# Minibinder design against an HTH-type transcriptional regulator

The target is an HTH-type transcriptional regulator from Piscirickettsia salmonis.

Target sequence: MNVENTGIVTELMNNTLQKLLPKIPTSKSDITGHLSKNLKQLMLQADVDSSELSQHTNLTISTINRLRSGSSSVNPTVTTLIPIANYFGVSIESLI

Starting binder: SSSSSRAKVISLILKLREGAVQKIDDLIERRRKEAGGDDYDAREVLKEALSILEDFWDAAQELLEAA

Here is the predicted structure of the unmutated complex.
Amino acid sequence: MNVENTGIVTELMNNTLQKLLPKIPTSKSDITGHLSKNLKQLMLQADVDSSELSQHTNLTISTINRLRSGSSSVNPTVTTLIPIANYFGVSIESLI
Amino acid sequence: SSSSSRAKVISLILKLREGAVQKIDDLIERRRKEAGGDDYDAREVLKEALSILEDFWDAAQELLEAA
Repeated sequence: MNVENTGIVTELMNNTLQKLLPKIPTSKSDITGHLSKNLKQLMLQADVDSSELSQHTNLTISTINRLRSGSSSVNPTVTTLIPIANYFGVSIESLI
Repeated sequence: SSSSSRAKVISLILKLREGAVQKIDDLIERRRKEAGGDDYDAREVLKEALSILEDFWDAAQELLEAA
């Protein structure tokens, strides 16, 4: 399939996650801790820093560093999970 | 030739997206009812929701490949 068609489905998935993630409360779960561990491991294994990941995911360096730190205020959004998973070639749910 | 076929495929993908949204909304409501409120396991619910979206992604890609 051409890149245009793949981009359309990716955008639809991103949009859908953005609409649904706020409906899932995160106050009881350790999602940010799992994401922090997995992201650090993936970045180490791929030998990429926050600047390089930021460039390829369109996430800010500040956002990436906050995710790596495991801040309890982080609510995973489609703008953080899908680009990271796509960059590393892993499933979205494996990040959490 | 393929212009009408592509529009039909996009329409089907949008219907698949609507179905995925409904499945995730139903999942959230079911877990809320089981927990008696918002005290359900958010990590497990989020992982299940992401699996539903990956199923949508897989089905949509198959439709695009068939077109």

Nothing here rests on measurement; every structure and every effect on binding is a computed prediction.

1. Replacing binder Arg17 with Lys, Arg43 with Glu, Ala49 with Leu and Leu53 with Phe is predicted to leave a much weaker binder than the starting design, which remains the reference. The variant has no reliable pose. In the reference, Arg43 hydrogen-bonds to target His34 and the Ile96 backbone, while Leu53 rests against target Met13, Thr16 and Leu17. Charge reversal at 43 or crowding at 53 could be responsible.

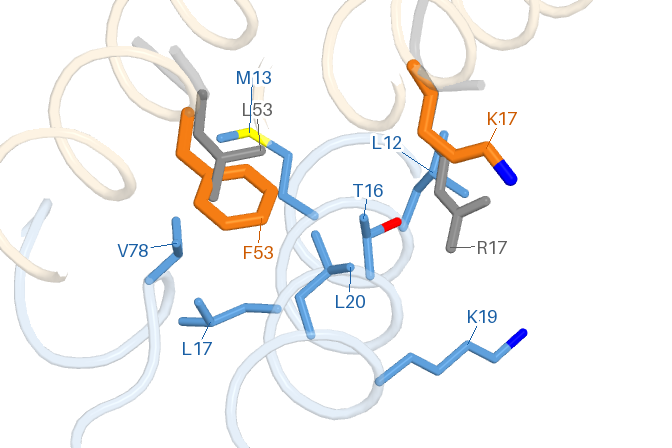
Binder Leu53 to Phe and Arg17 to Lys near target Leu12, Met13, Thr16 and Leu17, with old side chains gray, new ones orange and target residues blue. Here and below, any dashes link polar atoms that lie close in one sampled model; the description keeps to bonds found in a majority of the models.

2. The predicted outcome of Ile24 to Val, Arg43 to Leu and Glu54 to Gln is a loss of binding, and the reference stands. The variant's placement is uncertain, so any explanation is inferred. Val shortens the first-helix side chain that meets target Leu20, and Leu cannot make the side-chain hydrogen bonds of Arg43. Gln removes a charge near target Glu93, but any benefit is hidden.

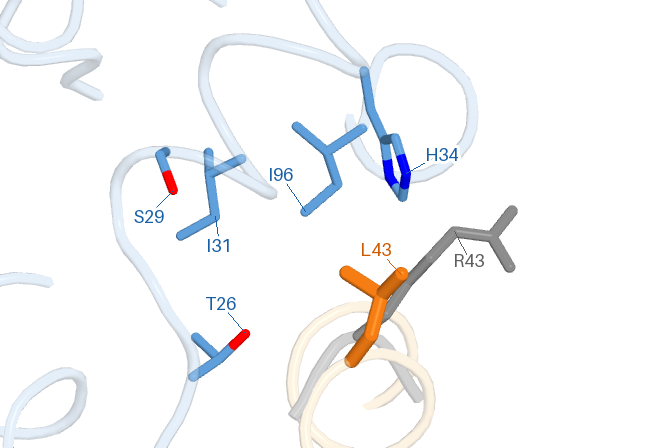
Binder Arg43 to Leu, with target Ile31, His34 and Ile96.

3. With Val21 to Thr and Glu65 to Asp, the modelled affinity falls, and neither replacement is kept. Binder Val21 only grazes target Thr16 and Leu20, and Glu65, near the end of the second helix, touches target Met1. These marginal contacts do not explain the loss, and the variant yields no dependable pose.

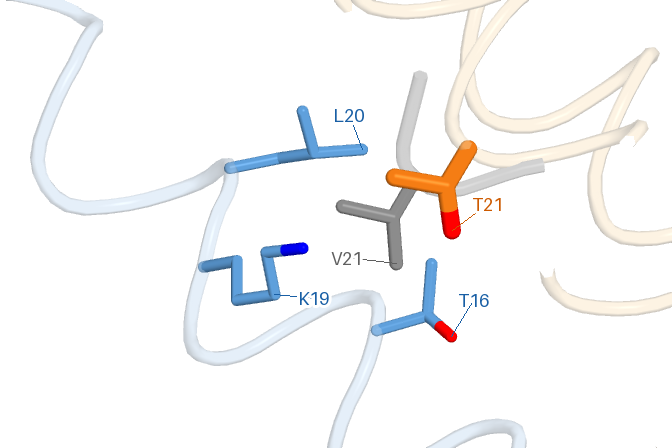
Binder Val21 to Thr, with target Thr16, Lys19 and Leu20.

4. Changing Asp25 to Glu, Arg32 to Tyr and Trp57 to Arg leaves a stronger predicted binder, which becomes the reference. Binder Glu25 preserves the salt bridge to target Lys23, and Tyr32, like the Arg before it, makes no lasting contact. Arg57 lies against target Val9 and Met13 as Trp did, presumably through its aliphatic stem. Binder Phe56 gains target Leu12 while Leu50 loses target Leu17. No single replacement clearly accounts for the gain.

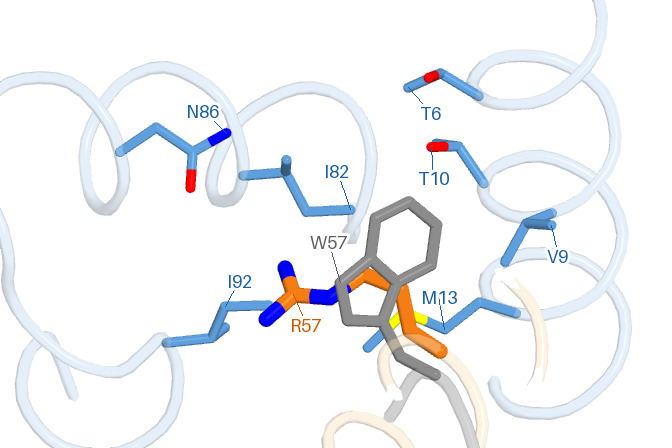
Binder Trp57 to Arg, with target Val9, Met13 and Ile82.

5. The computed outcome of Tyr40 to Trp, Leu46 to Arg, Glu54 to Leu and Gln61 to Val is a large loss of binding, so all are dropped. No convincing complex emerges. Binder Leu46, on the second helix, sits against target Ile31 and Ile96, and a charge among these hydrocarbon side chains is a likely problem. Leu54 also cannot reproduce the hydrogen bond from Glu54 to the target Ile92 backbone.

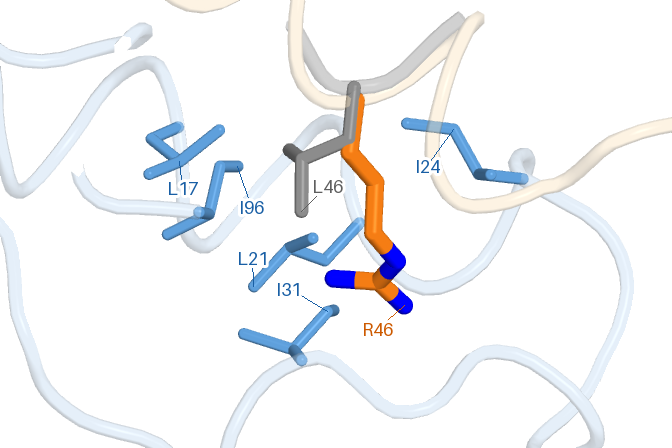
Binder Leu46 to Arg, laid onto the earlier design's pose, with target Leu21, Ile31 and Ile96.

6. With Val21 to Thr and Tyr40 to Phe, the predicted affinity rises, and this variant is the new reference. In the binder's loop, Phe40 keeps the ring contact with target Pro25 and adds target Ile24, a nonpolar spot that may have no use for a hydroxyl. Binder Tyr32 now hydrogen-bonds to the target Lys23 backbone. Thr21 only brushes the target and also appeared in the weaker variant 3, so Phe40 is the likelier contributor, though it is not tested alone.

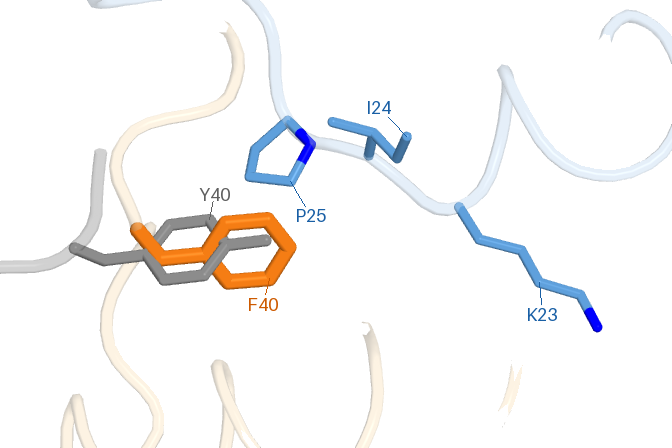
Binder Tyr40 to Phe, with target Lys23, Ile24 and Pro25.

7. Replacing Ile24 with Gln and Glu65 with Arg leaves a far weaker binder in the prediction, and the reference is unchanged. The variant cannot be placed with confidence. Binder Ile24 leans on target Leu20, where a polar amide is probably a poorer partner. Glu65 has no persistent target contact in the reference, although an effect of reversing its charge cannot be excluded.

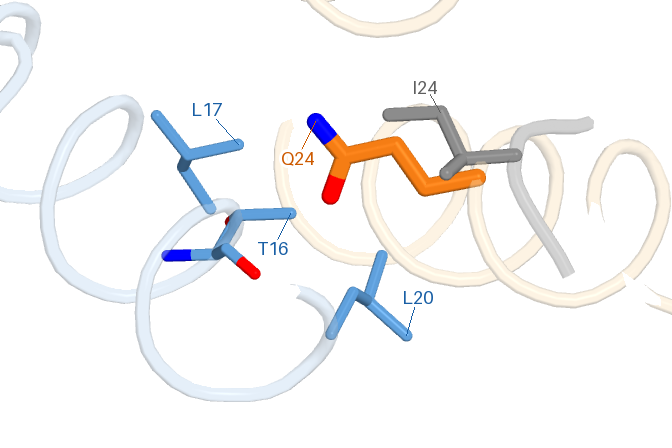
Binder Ile24 to Gln, laid onto the earlier design's pose, with target Thr16, Leu17 and Leu20.

8. The modelled outcome of Ile24 to Gln and Glu54 to Lys is a loss of binding, and the pair is set aside. Binder Gln24 still reaches target Leu20, but nearby Glu25 loses that residue and Ile28 loses target Lys23. Lys54 might seem a natural partner for target Glu93, yet it holds no contact and gives up the packing and backbone hydrogen bond at target Ile92. Binder Lys47 also loses its hydrogen bond to the Glu93 backbone, so both helices appear to loosen.

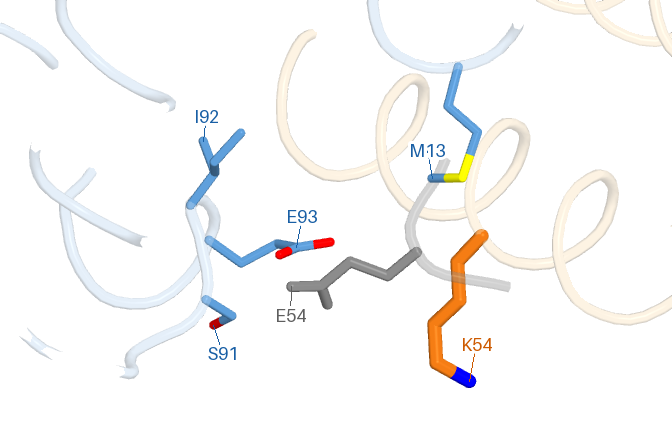
Binder Glu54 to Lys, with target Ser91, Ile92 and Glu93.

9. With Tyr32 to Met, Arg43 to Asn, Val45 to Thr and Arg57 to Asn, the predicted affinity falls sharply, and the reference holds. The pose is unresolved, but each replacement alters a working side chain. Met lacks the hydroxyl that Tyr32 offers the target Lys23 backbone, and Thr45 brings polarity to target Ile24. Asn is probably too short to span target Ile31, His34 and Ile96 from position 43, or to cover target Val9 and Met13 from 57.

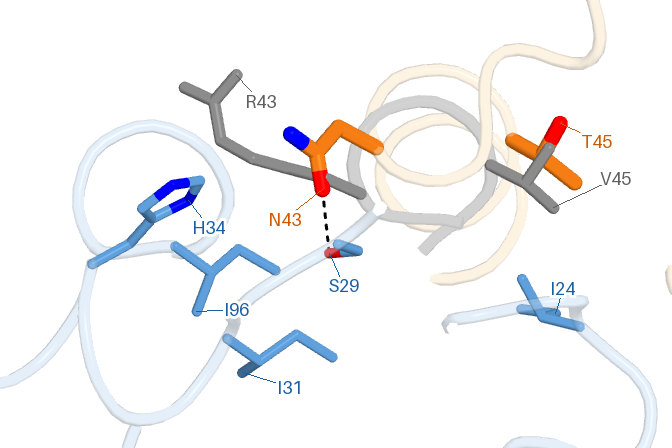
Binder Arg43 to Asn and Val45 to Thr, with target Ile24, Ile31, His34 and Ile96.

10. Changing Arg17 to Ile, Arg43 to Tyr and Glu62 to Arg leaves a weaker predicted binder, which is not carried forward. Binder Ile17 adds target Thr16 to its Leu12 contact, and position 62 stays off the interface. Tyr43 retains target His34 and Ile96 but loses Ser29 and Ile31. Binder Ala42 and Leu46 gain contacts, while Tyr32 and Lys47 lose hydrogen bonds and Phe40 leaves target Pro25. The ring at 43 may reseat this end of the binder unfavorably.

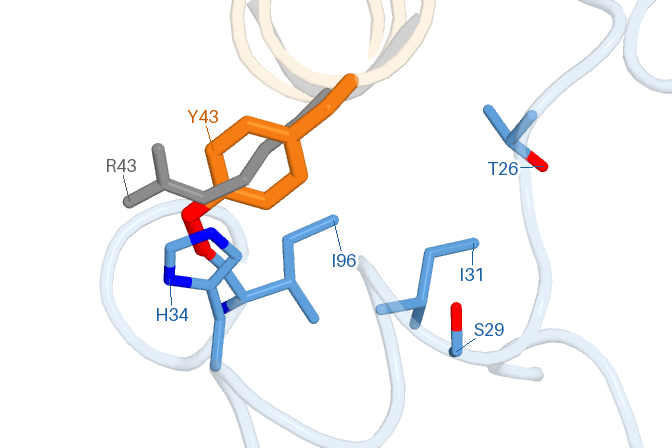
Binder Arg43 to Tyr, with target Ser29, Ile31, His34 and Ile96.

11. The predicted outcome of Leu53 to Gln and Arg57 to Lys is a large loss of binding, and the reference stays. Binder Gln53 keeps target Thr16 and Leu17 and adds a hydrogen bond to the Met13 backbone, and Lys57 retains target Val9 and Met13. Binder Thr21 gains a hydrogen bond to target Thr16, while Glu54 loses its bond to target Ile92. Burying an amide in a largely nonpolar patch may cost more than the new bonds repay, though Lys57 could share the blame.

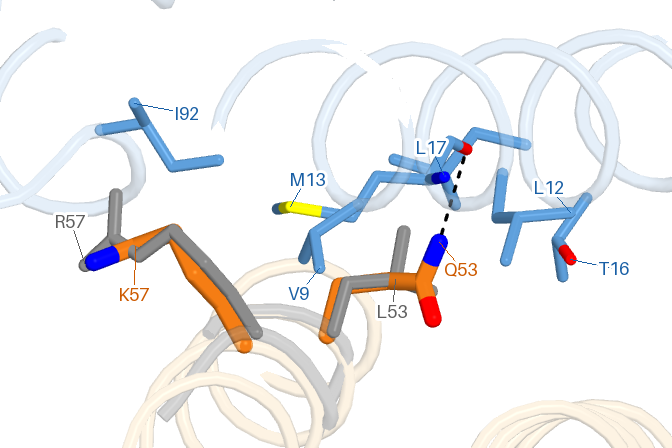
Binder Leu53 to Gln and Arg57 to Lys, with target Val9, Met13, Thr16 and Leu17.

12. With Ile13 to Val and Glu25 to Val, the computed affinity stays about where it was, and the reference is retained. Either side chain at binder position 13 only skims target Leu12. Val25 gives up the salt bridge to target Lys23 and most of the contact with Leu20. That bridge therefore seems dispensable, perhaps because water competes for both charges.

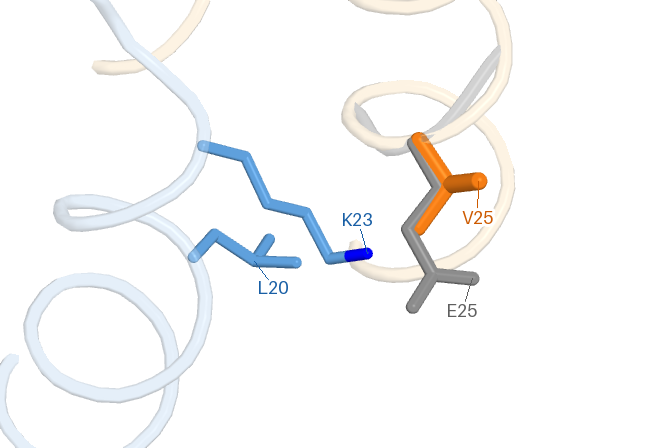
Binder Glu25 to Val, with target Leu20 and Lys23.

13. Replacing Ile28 with Gln, Leu50 with Ile and Leu64 with Tyr is predicted to leave a much weaker binder, and none is adopted. There is no trustworthy pose. In the reference, binder Ile28 lies against target Lys23 and Ile24, and Leu50 fits against target Ile92, Glu93 and Ile96. Polarity at 28 or branching closer to the backbone at 50 could spoil these fits. Leu64 makes only a glancing contact with target Val9.

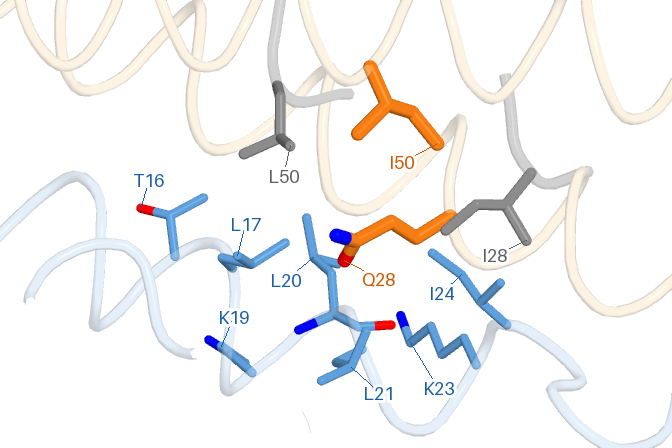
Binder Leu50 to Ile and Ile28 to Gln, laid onto the earlier design's pose, with target Leu17, Leu20, Lys23 and Ile24.

14. The modelled outcome of Phe40 to Ser and Lys47 to Ile is a steep loss of binding, leaving the reference in place. The binding mode becomes uncertain. Ser removes the ring that covers target Ile24 and Pro25. Ile lacks the reach and amino group of Lys47, which runs along target Glu93 and Ile96 and hydrogen-bonds to the Glu93 backbone. Either change could be costly.

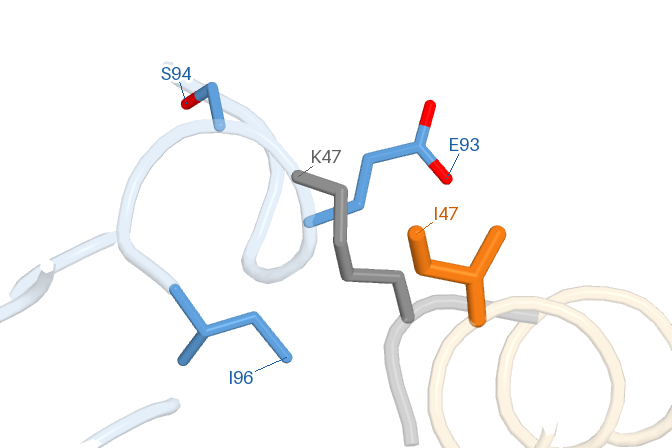
Binder Lys47 to Ile, with target Glu93, Ser94 and Ile96.

15. With Asp39 to Tyr, Lys47 to Trp and Glu54 to Tyr, the predicted affinity falls a long way, and the variant is discarded. It has no well-defined pose. Binder Asp39 touches target Pro25 from the loop, while Lys47 and Glu54 hydrogen-bond to the backbone of target Glu93 and Ile92, respectively. Bulky rings probably cannot reproduce what these flexible polar side chains do near the target's C terminus.

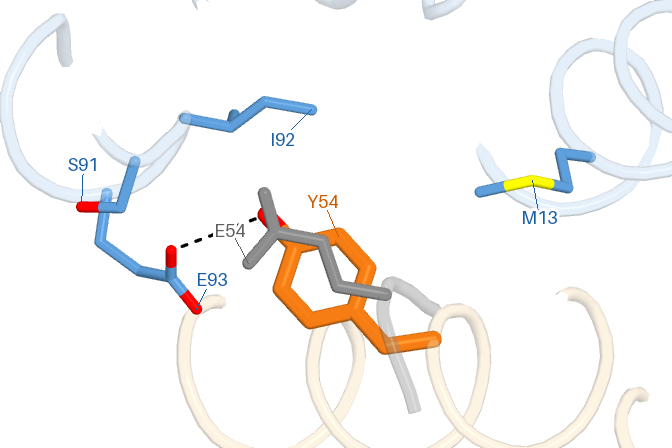
Binder Glu54 to Tyr, with target Ser91, Ile92 and Glu93.

16. Changing Arg17 to Ile and Gln61 to Leu leaves a stronger predicted binder, which takes over as the reference. Binder Ile17 keeps the contact with target Leu12, and Leu61 settles on target Thr6 and Val9, where Gln had no stable contact. Binder Thr21, Ala42 and Leu53 pick up target Thr16, Pro25 and Met13, respectively. More nonpolar cover on the target's N-terminal helix is a plausible cause. Ile17 also appeared in the weaker variant 10, so it is no guarantee of a gain.

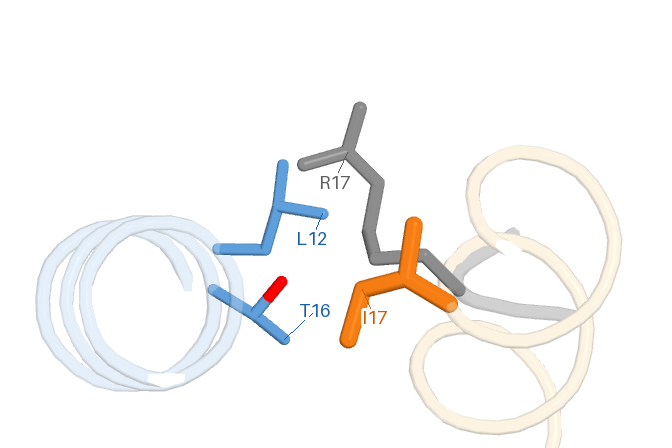
Binder Arg17 to Ile, with target Leu12 and Thr16.

17. The computed outcome of Ile17 to Leu, Arg43 to Tyr, Leu50 to Ile and Ala60 to Ile is a large loss of binding, and the reference is kept. Binder Leu17 trades target Leu12 for Thr16, and Tyr43 loses the hydrogen bond to target His34. Ile50 adds target Leu17, Ile60 stays on target Val9, and Lys47 gains a salt bridge to target Glu93. However, binder Arg6, Thr21 and Leu46 lose target Asn5, Thr16 and Ile96, respectively, which suggests a poorer overall fit.

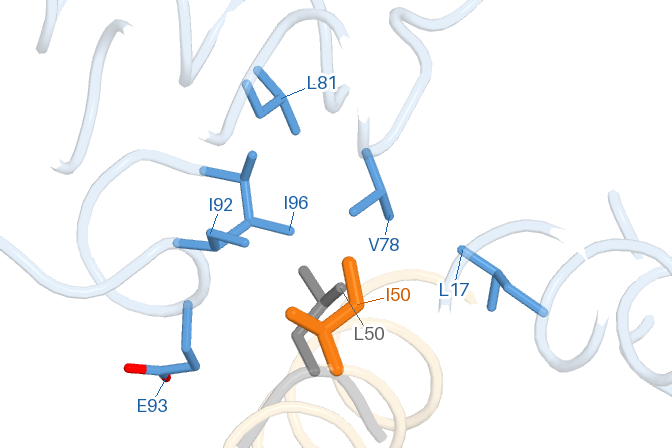
Binder Leu50 to Ile, with target Leu17, Ile92, Glu93 and Ile96.

18. With Lys8 to Arg, Lys33 to Arg, Ala42 to Gly and Glu65 to Asp, the predicted affinity rises, making this variant the reference. Neither new Arg engages the target consistently, and Asp65 just reaches target Asn5. Ala42 sat against target Pro25 and Thr26, whereas Gly42 lightly touches target Ile24, Pro25, Thr26 and Ser29. Removing the methyl may let this target loop settle more comfortably, but the contacts offer no firm explanation.

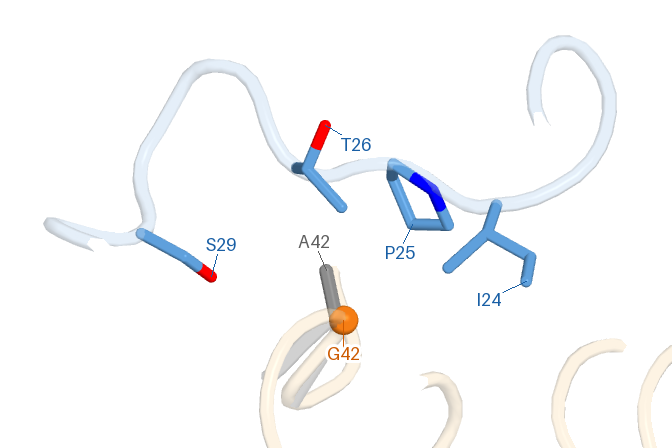
Binder Ala42 to Gly, with target Ile24, Pro25, Thr26 and Ser29.

19. Replacing Arg43 with Gln and Lys47 with Trp leaves a far weaker binder in the prediction, and the reference stands. No credible pose is found. These side chains, a helical turn apart, hydrogen-bond to the backbone of target Ile96 and Glu93 in the reference. Both positive charges disappear, which probably weakens the hold on the target's acidic C-terminal end.

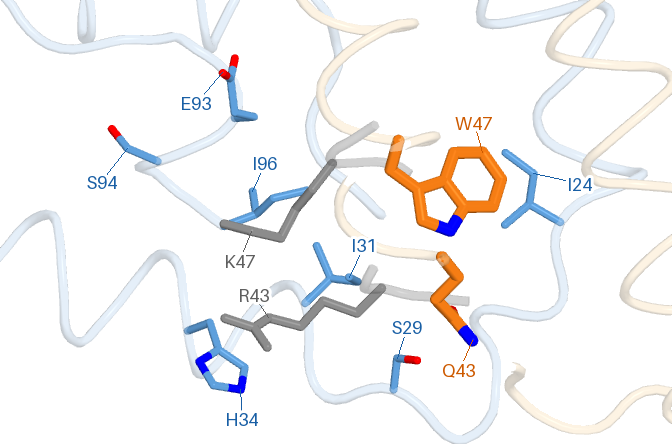
Binder Lys47 to Trp and Arg43 to Gln, laid onto the earlier design's pose, with target His34, Glu93 and Ile96.

The best design is variant 18, which accumulates the replacements of variants 4, 6, 16 and 18. It has a confidently modelled interface and is predicted to bind far better than the starting design.

Final binder: SSSSSRARVISLILKLIEGATQKIEDLIERRYREAGGDDFDGREVLKEALSILEDFRDAALELLDAA

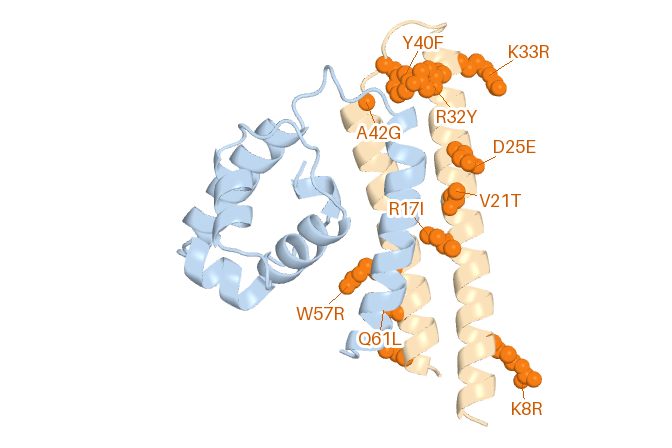
The final complex, with the target pale blue, the binder pale orange and side chains that differ from the start as orange spheres.

The predictions favor a mostly nonpolar binding face with polar anchors at its edge, although the replacements come in groups and individual preferences are inferred. Binder Ile17, Ile24, Leu53, Phe56, Ala60 and Leu61 cover the target's N-terminal helix from Thr6 to Leu20, with Arg serving at 57 against target Val9 and Met13. Binder Leu46 and Leu50 supply aliphatic packing around target Leu21, Ile92 and Ile96. Around target Lys23 to Pro25, the favored arrangement is Ile28 and Val45 for packing, Tyr32 for a backbone hydrogen bond, Phe40 as a ring on the proline, and a small residue at 42.

Toward the target's C terminus, the predictions favor long, positive side chains at binder positions 43 and 47, and Glu at 54 despite the nearby target Glu93. Every variant that replaces Arg43, Lys47 or Glu54 is predicted to bind less well, whereas the salt bridge from binder position 25 appears optional. The predictions also argue against polar or charged residues at binder positions 24, 28, 46 and 53, Ile at 50, and bulky rings in place of the polar anchors.